Mutating an antibody Fv against an acyl carrier protein

The target is the acyl carrier protein of Novosphingobium: MTVTAQAILSTIAAEAGLDEEALKPDATLEELDISSLDLASAVFALEDNFGIEVEPSDIDRSFTVSRLIDHVMSLADK

The starting Fv, with heavy (H:) and light (L:) chains numbered sequentially, is: VH: EVQLEESGPELVKPGASVKISCKASGYTSSTRAINWLRQKPGQGLEWIGWVIRNYPGYNEKFKDKATLTADTSSSIVYMHLSSLTSDDNAVYFCTRGERNNAGAYWGEGTLLTVSS VL: DILMTQTPLSLPVSLGDQASISCRSSQSLDTSNGYSNLEWYLQKPGQSPTLLIYKASNRFSGVPDRFSGSGSGTDFTLKISRVEAEDLGVYYCFQNSDTSFTFGAGTKLEVK

All structures and binding outcomes here are predictions from modeled complexes, not measurements.

Round 1 makes H:T31G/L:D98M in the starting design, the first baseline. H:T31 hydrogen-bonds to target E15 and S41 and rests against S41, F44 and A45, while L:D98 hydrogen-bonds to S36 (target residues carry no prefix). Would this swap improve the binder?

Prediction: No, it is a large setback. The model finds no reliable placement for the variant. Glycine removes a packing side chain and methionine cannot copy aspartate's hydrogen bonds, so either could be responsible.

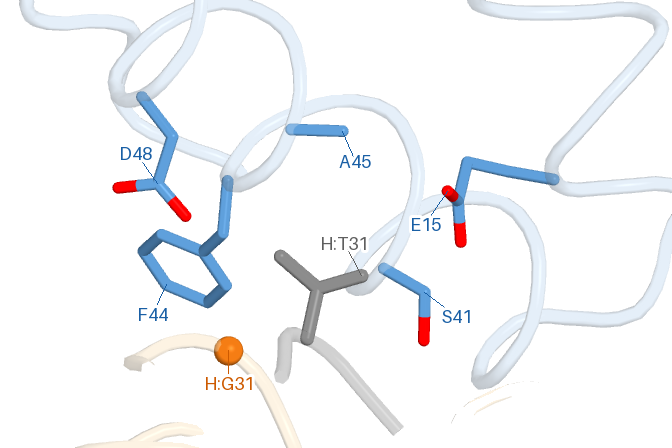
H:T31G near target E15, S41, F44 and A45, with the old side chain gray, the new one orange and target residues blue. Each close-up shows one of several predicted models, with close polar atoms joined by dashes; the description keeps to bonds found in a majority of the models.

Round 2 tries H:R32Y/L:D98T. H:R32 forms salt bridges with E15 and D38 and bonds to the E15 backbone, and L:D98 holds S36. What is the expected change in affinity?

Prediction: A large decrease. The binding geometry becomes uncertain. Removing a positive charge beside two acidic residues is plausibly costly, but its effect cannot be separated from that of the light-chain mutation.

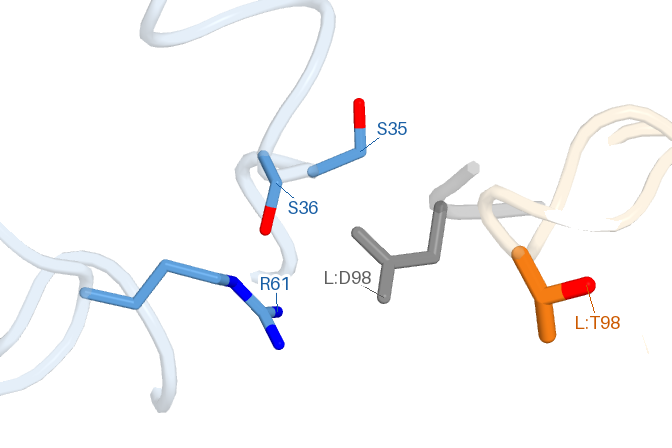
L:D98T beside target S35, S36 and R61.

Round 3 tests H:T31H/H:W50Q. H:T31 sits among E15, S41, F44 and A45, and H:W50 lies against L37. Does the pair weaken the interaction?

Prediction: Yes, severely. No dependable complex emerges. Histidine may fit the threonine's site poorly, or polar glutamine may be a poor substitute for an aromatic ring against leucine.

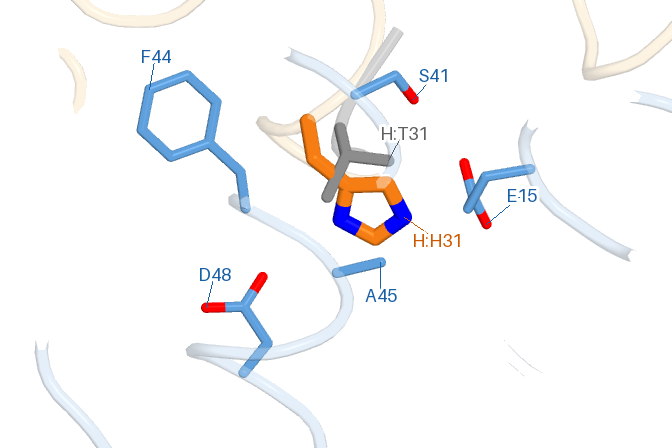
H:T31H among target E15, S41, F44 and A45.

Round 4 changes two neighbors in CDR-L3 with L:D98S/L:T99A. The aspartate hydrogen-bonds to S36, and the threonine leans on it. How does the variant compare with the baseline?

Prediction: It probably underperforms by a wide margin. Its position on the target is unresolved. Both side chains are shortened, which may leave the loop unable to hold S36.

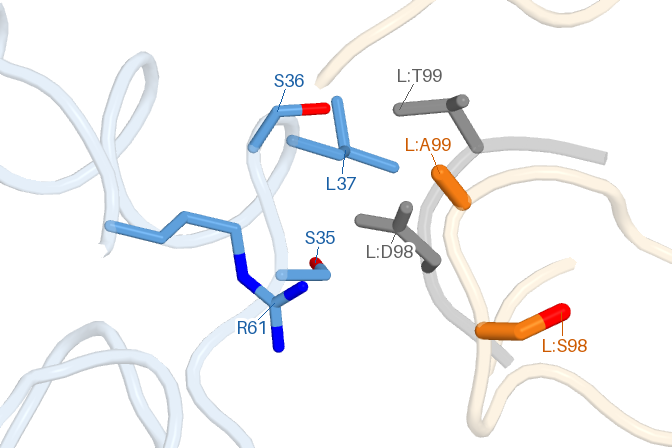
L:D98S/L:T99A beside target S35, S36, L37 and R61.

Round 5 makes L:D98Y, replacing the aspartate that bonds to both the backbone and side chain of S36. With this as the only difference, would binding stay the same?

Prediction: No, it would fall sharply. Again no trustworthy arrangement appears. Every variant lacking L:D98 has fared this way, suggesting that the starting design relies on its carboxylate, although only this round isolates the position.

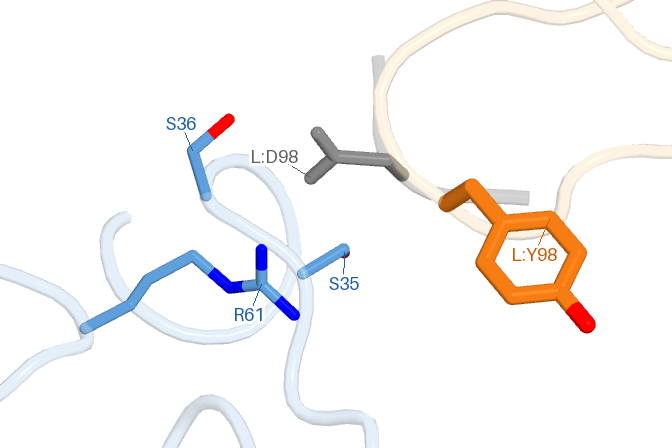
L:D98Y near target S35, S36 and R61.

Round 6 introduces H:R99I/L:T99D. H:R99, in CDR-H3, only grazes A14, E15 and G17, while L:T99 rests on S36. Does the binder now attach better?

Prediction: Yes, it attaches better, and both mutations enter the baseline. H:I99 packs against E15, and L:D99 hydrogen-bonds to the backbone and side chain of S36, taking over from L:D98. H:R32 trades its D38 salt bridge for a bond to S41, H:W50 reaches A40, and H:I52 reaches L37. The shifted aspartate and broader packing may explain the gain, but neither mutation can be credited alone.

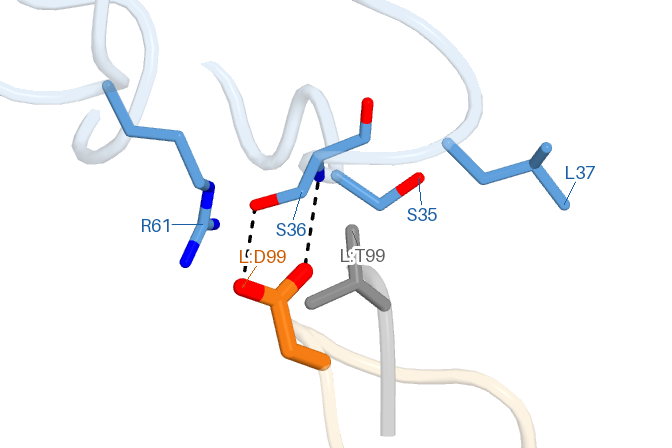
L:T99D beside target S35, S36, L37 and R61.

Round 7 applies H:Y55V/L:D99T. H:Y55, in CDR-H2, covers A40, F44 and P56, and L:D99 supplies the bonds to S36. Would this variant be an improvement on the baseline?

Prediction: No, it is a setback. Valine reaches only F44, the restored threonine makes no lasting contact, and H:W50 loses A40. These losses apparently outweigh an added bond from L:S32 to D33.

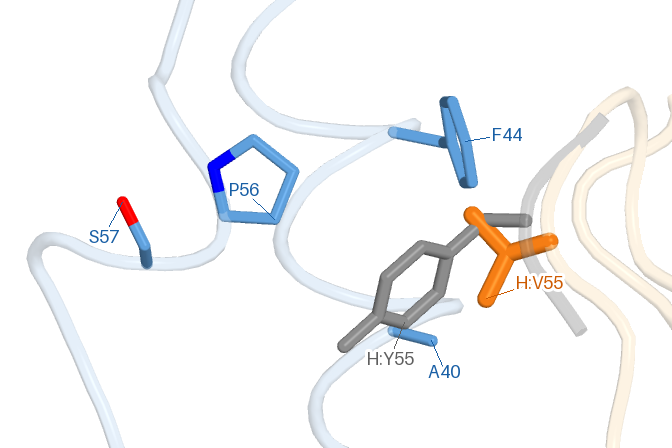
H:Y55V facing target A40, F44, P56 and S57.

Round 8 tries H:T31W/L:S32R. H:T31 bonds to E15 and S41 and touches F44 and A45, while L:S32 bonds through its backbone to D33. What change in affinity is expected?

Prediction: None to speak of, so the baseline stays. Tryptophan keeps S41 and F44, loses E15 and A45, and bonds to D48. The new arginine keeps D33 and adds contact with E31. Nearby, H:R53 switches its salt bridge from D48 to E47, H:R32 returns from S41 to D38, and H:W50 loses A40. Gains and losses seem to cancel.

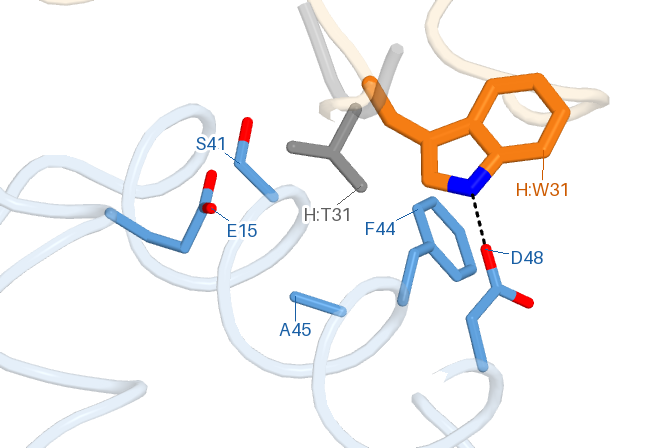
H:T31W among target E15, S41, F44, A45 and D48.

Round 9 makes H:T31S, removing a methyl group from the CDR-H1 residue that meets E15, S41, F44 and A45. Does this weaken the interaction?

Prediction: Yes, it does. Serine retains only the backbone bond to S41. H:R32 also loses its bond to the E15 backbone, and H:I52 loses L37. A hydroxyl alone seems insufficient here, perhaps because serine cannot pack against F44 as threonine and tryptophan do.

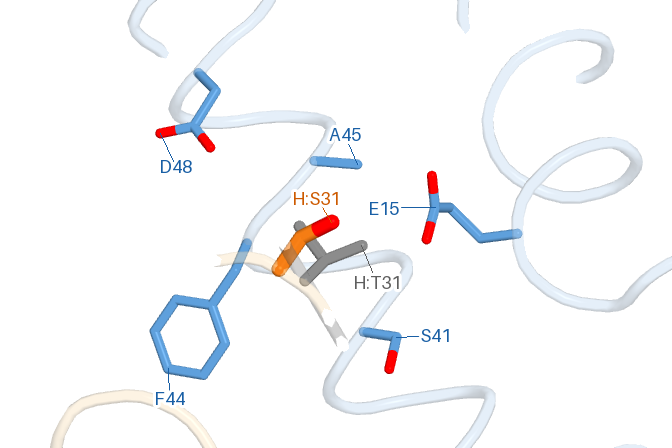
H:T31S near target E15, S41, F44 and A45.

Round 10 tests L:S32D in CDR-L1, where the serine's backbone bonds to D33. How does it measure up to the baseline?

Prediction: It probably matches it, and is not kept. Aspartate only brushes E31 and D33. Losing the bond and adding a negative charge near two acids costs little, which suggests a peripheral position.

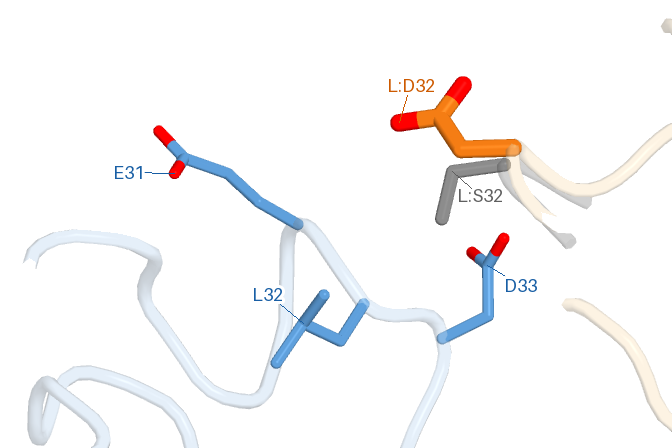
L:S32D beside target E31, L32 and D33.

Round 11 combines H:I52K/L:D99Y. H:I52 nestles among L37, A40, S41 and F44, and L:D99 bonds to S36. If nothing else differed, would binding remain the same?

Prediction: No, it would drop steeply. The model cannot settle on a bound arrangement. Lysine would bring a charge into a mostly nonpolar patch, and tyrosine removes the carboxylate at S36. Either or both may be at fault.

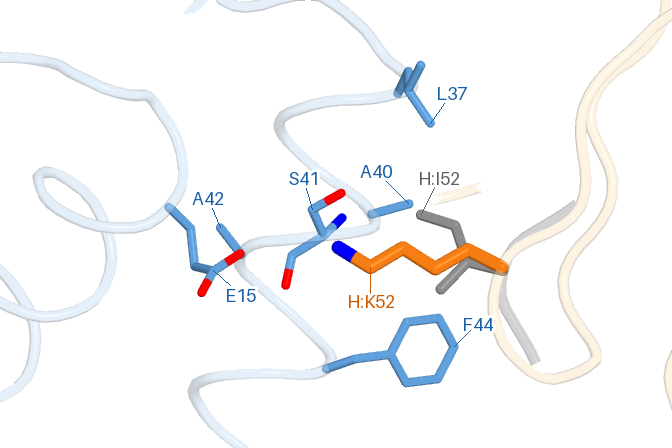
H:I52K among target L37, A40, S41 and F44.

Round 12 makes H:A102I in CDR-H3, where alanine has no consistent contact with the target. Does the binder attach better afterward?

Prediction: Yes, and H:A102I joins the baseline. Isoleucine just reaches L37, while H:A33 loses its contact with that residue. The larger side chain might fill space or steady the loop, but the contacts do not clearly explain the gain.

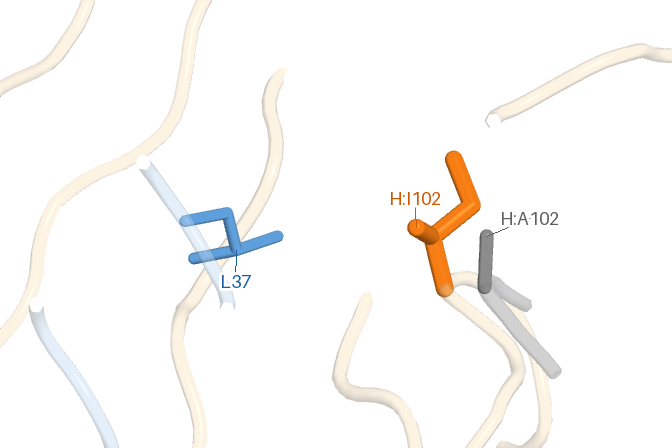
H:A102I near target L37.

Round 13 tries L:F101Y, adding a hydroxyl to a CDR-L3 ring that lies against L37. Would adopting it improve the binder?

Prediction: No, it is a lateral change, and phenylalanine stays. Tyrosine makes only glancing contact with S35 and L37, while H:A33 regains L37, possibly compensating.

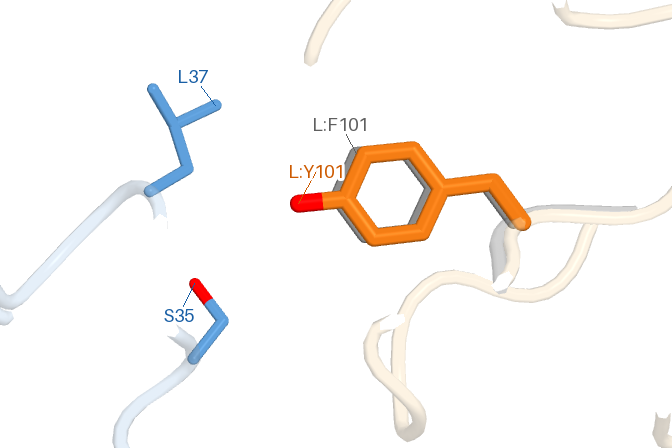
L:F101Y beside target S35 and L37.

Round 14 alters CDR-H2 with H:I52M/H:Y55I. H:I52 touches L37, A40, S41 and F44, and H:Y55 spans A40, F44 and P56. What is expected to happen to affinity?

Prediction: A large decrease. Methionine loses L37, the new isoleucine keeps only F44, and L:T31 comes away from D33. Both replacements are hydrophobic, so shape and reach probably matter too, though the share of each mutation is unknown.

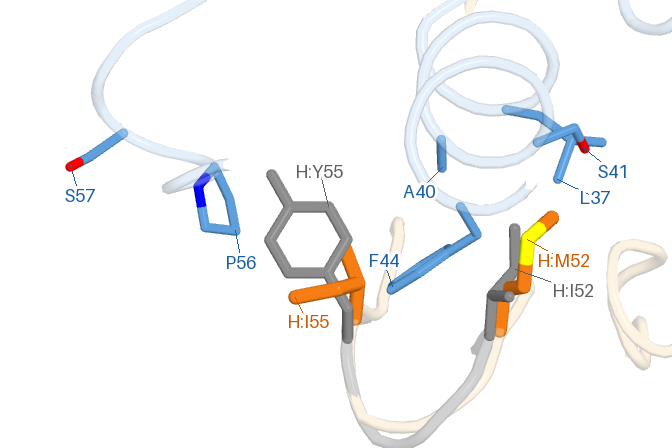
H:I52M/H:Y55I facing target L37, A40, S41, F44 and P56.

Round 15 tests H:W50F/L:D99Y. In the current baseline H:W50 covers S36, L37 and A40, while L:D99 bonds to S36 and also forms a salt bridge with R61. Is the interaction weakened?

Prediction: Yes, greatly. Phenylalanine touches only L37. Tyrosine rests against S36 and R61 without the hydrogen bonds or salt bridge. H:R32 exchanges S41 for D38 and H:A33 regains L37, but this apparently cannot offset the smaller ring and the lost polar contacts.

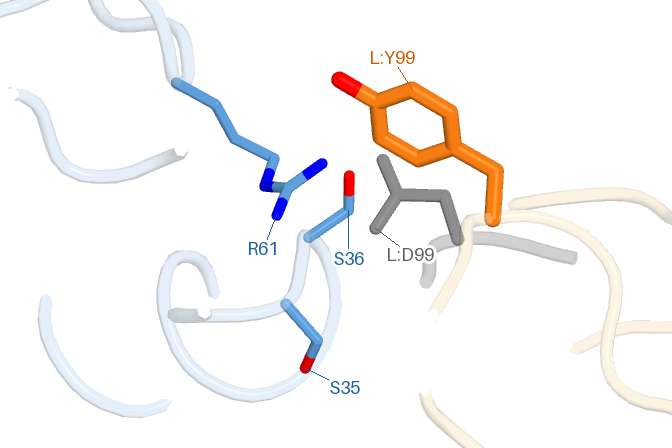
L:D99Y near target S35, S36 and R61.

Round 16 makes L:S32Q, lengthening a residue that holds D33 through its backbone. How does this compare with the baseline?

Prediction: It probably performs about equally, so serine stays. Glutamine keeps the D33 bond and adds one to the E31 backbone. As with aspartate, changing contacts here has little effect, perhaps because water competes for these partners.

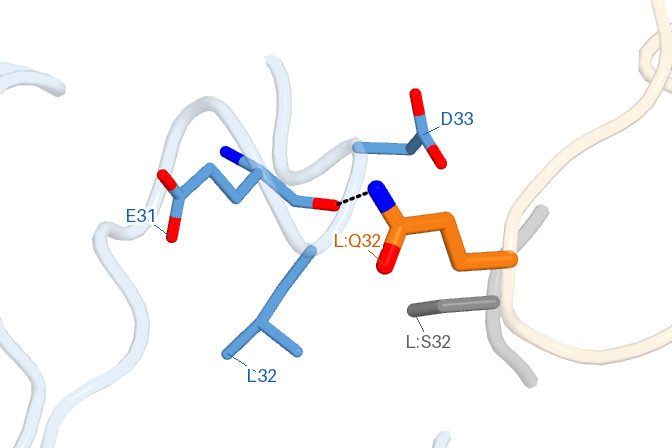
L:S32Q beside target E31, L32 and D33.

Round 17 tries H:Y55K, replacing the ring that lies across A40, F44 and P56. With this mutation alone, would binding hold steady?

Prediction: No, it would decrease greatly. Lysine still reaches A40 and F44 but misses P56, as valine and isoleucine do. A flexible, charged chain likely cannot replace the broad aromatic surface.

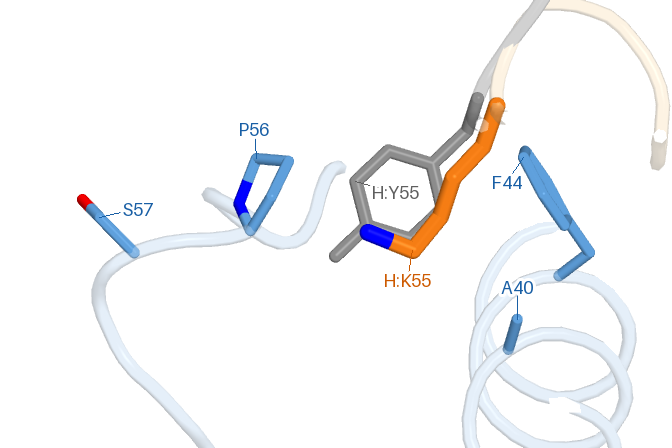
H:Y55K facing target A40, F44, P56 and S57.

The best design carries H:R99I/H:A102I/L:T99D and is predicted to bind far better than the start, with a confidently modeled interface: VH: EVQLEESGPELVKPGASVKISCKASGYTSSTRAINWLRQKPGQGLEWIGWVIRNYPGYNEKFKDKATLTADTSSSIVYMHLSSLTSDDNAVYFCTRGEINNIGAYWGEGTLLTVSS VL: DILMTQTPLSLPVSLGDQASISCRSSQSLDTSNGYSNLEWYLQKPGQSPTLLIYKASNRFSGVPDRFSGSGSGTDFTLKISRVEAEDLGVYYCFQNSDDSFTFGAGTKLEVK

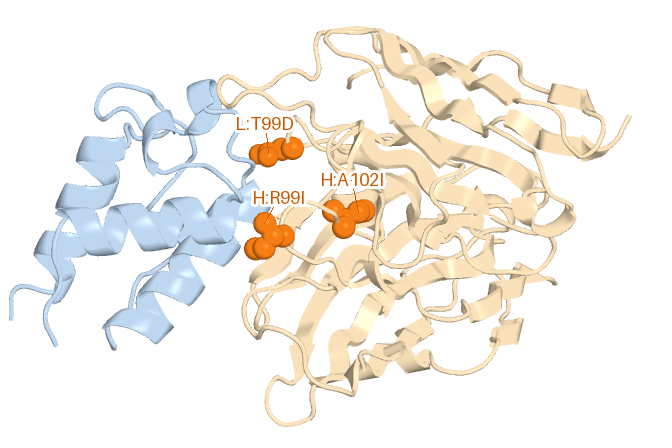
The final complex, with the target pale blue, the binder pale orange and the side chains that differ from the start as orange spheres.

What does this target want from a binder? The predictions favor well-fitted nonpolar packing over L37, A40, F44 and P56, supplied by large aromatics at H:W50 and H:Y55 and branched isoleucine at H:I52. H:I102 adds a benefit near L37, and L:F101 can be phenylalanine or tyrosine.

Around that patch they favor matched polar partners. H:T31 combines hydrogen bonding with packing, while H:R32 and H:R53 meet acidic E15 and D48, although H:R53 is untested. S36 is best served by a CDR-L3 aspartate: L:D99, introduced together with H:I99, bonds to it and also reaches R61 in the final model.

The predictions disfavor trimming H:T31 to serine, putting lysine on the nonpolar patch and removing the aspartate that holds S36. Smaller replacements for H:W50 and H:Y55 also fare poorly, though only paired mutations show this. L:S32 tolerates varied polar side chains, but extra contacts there bring no predicted gain.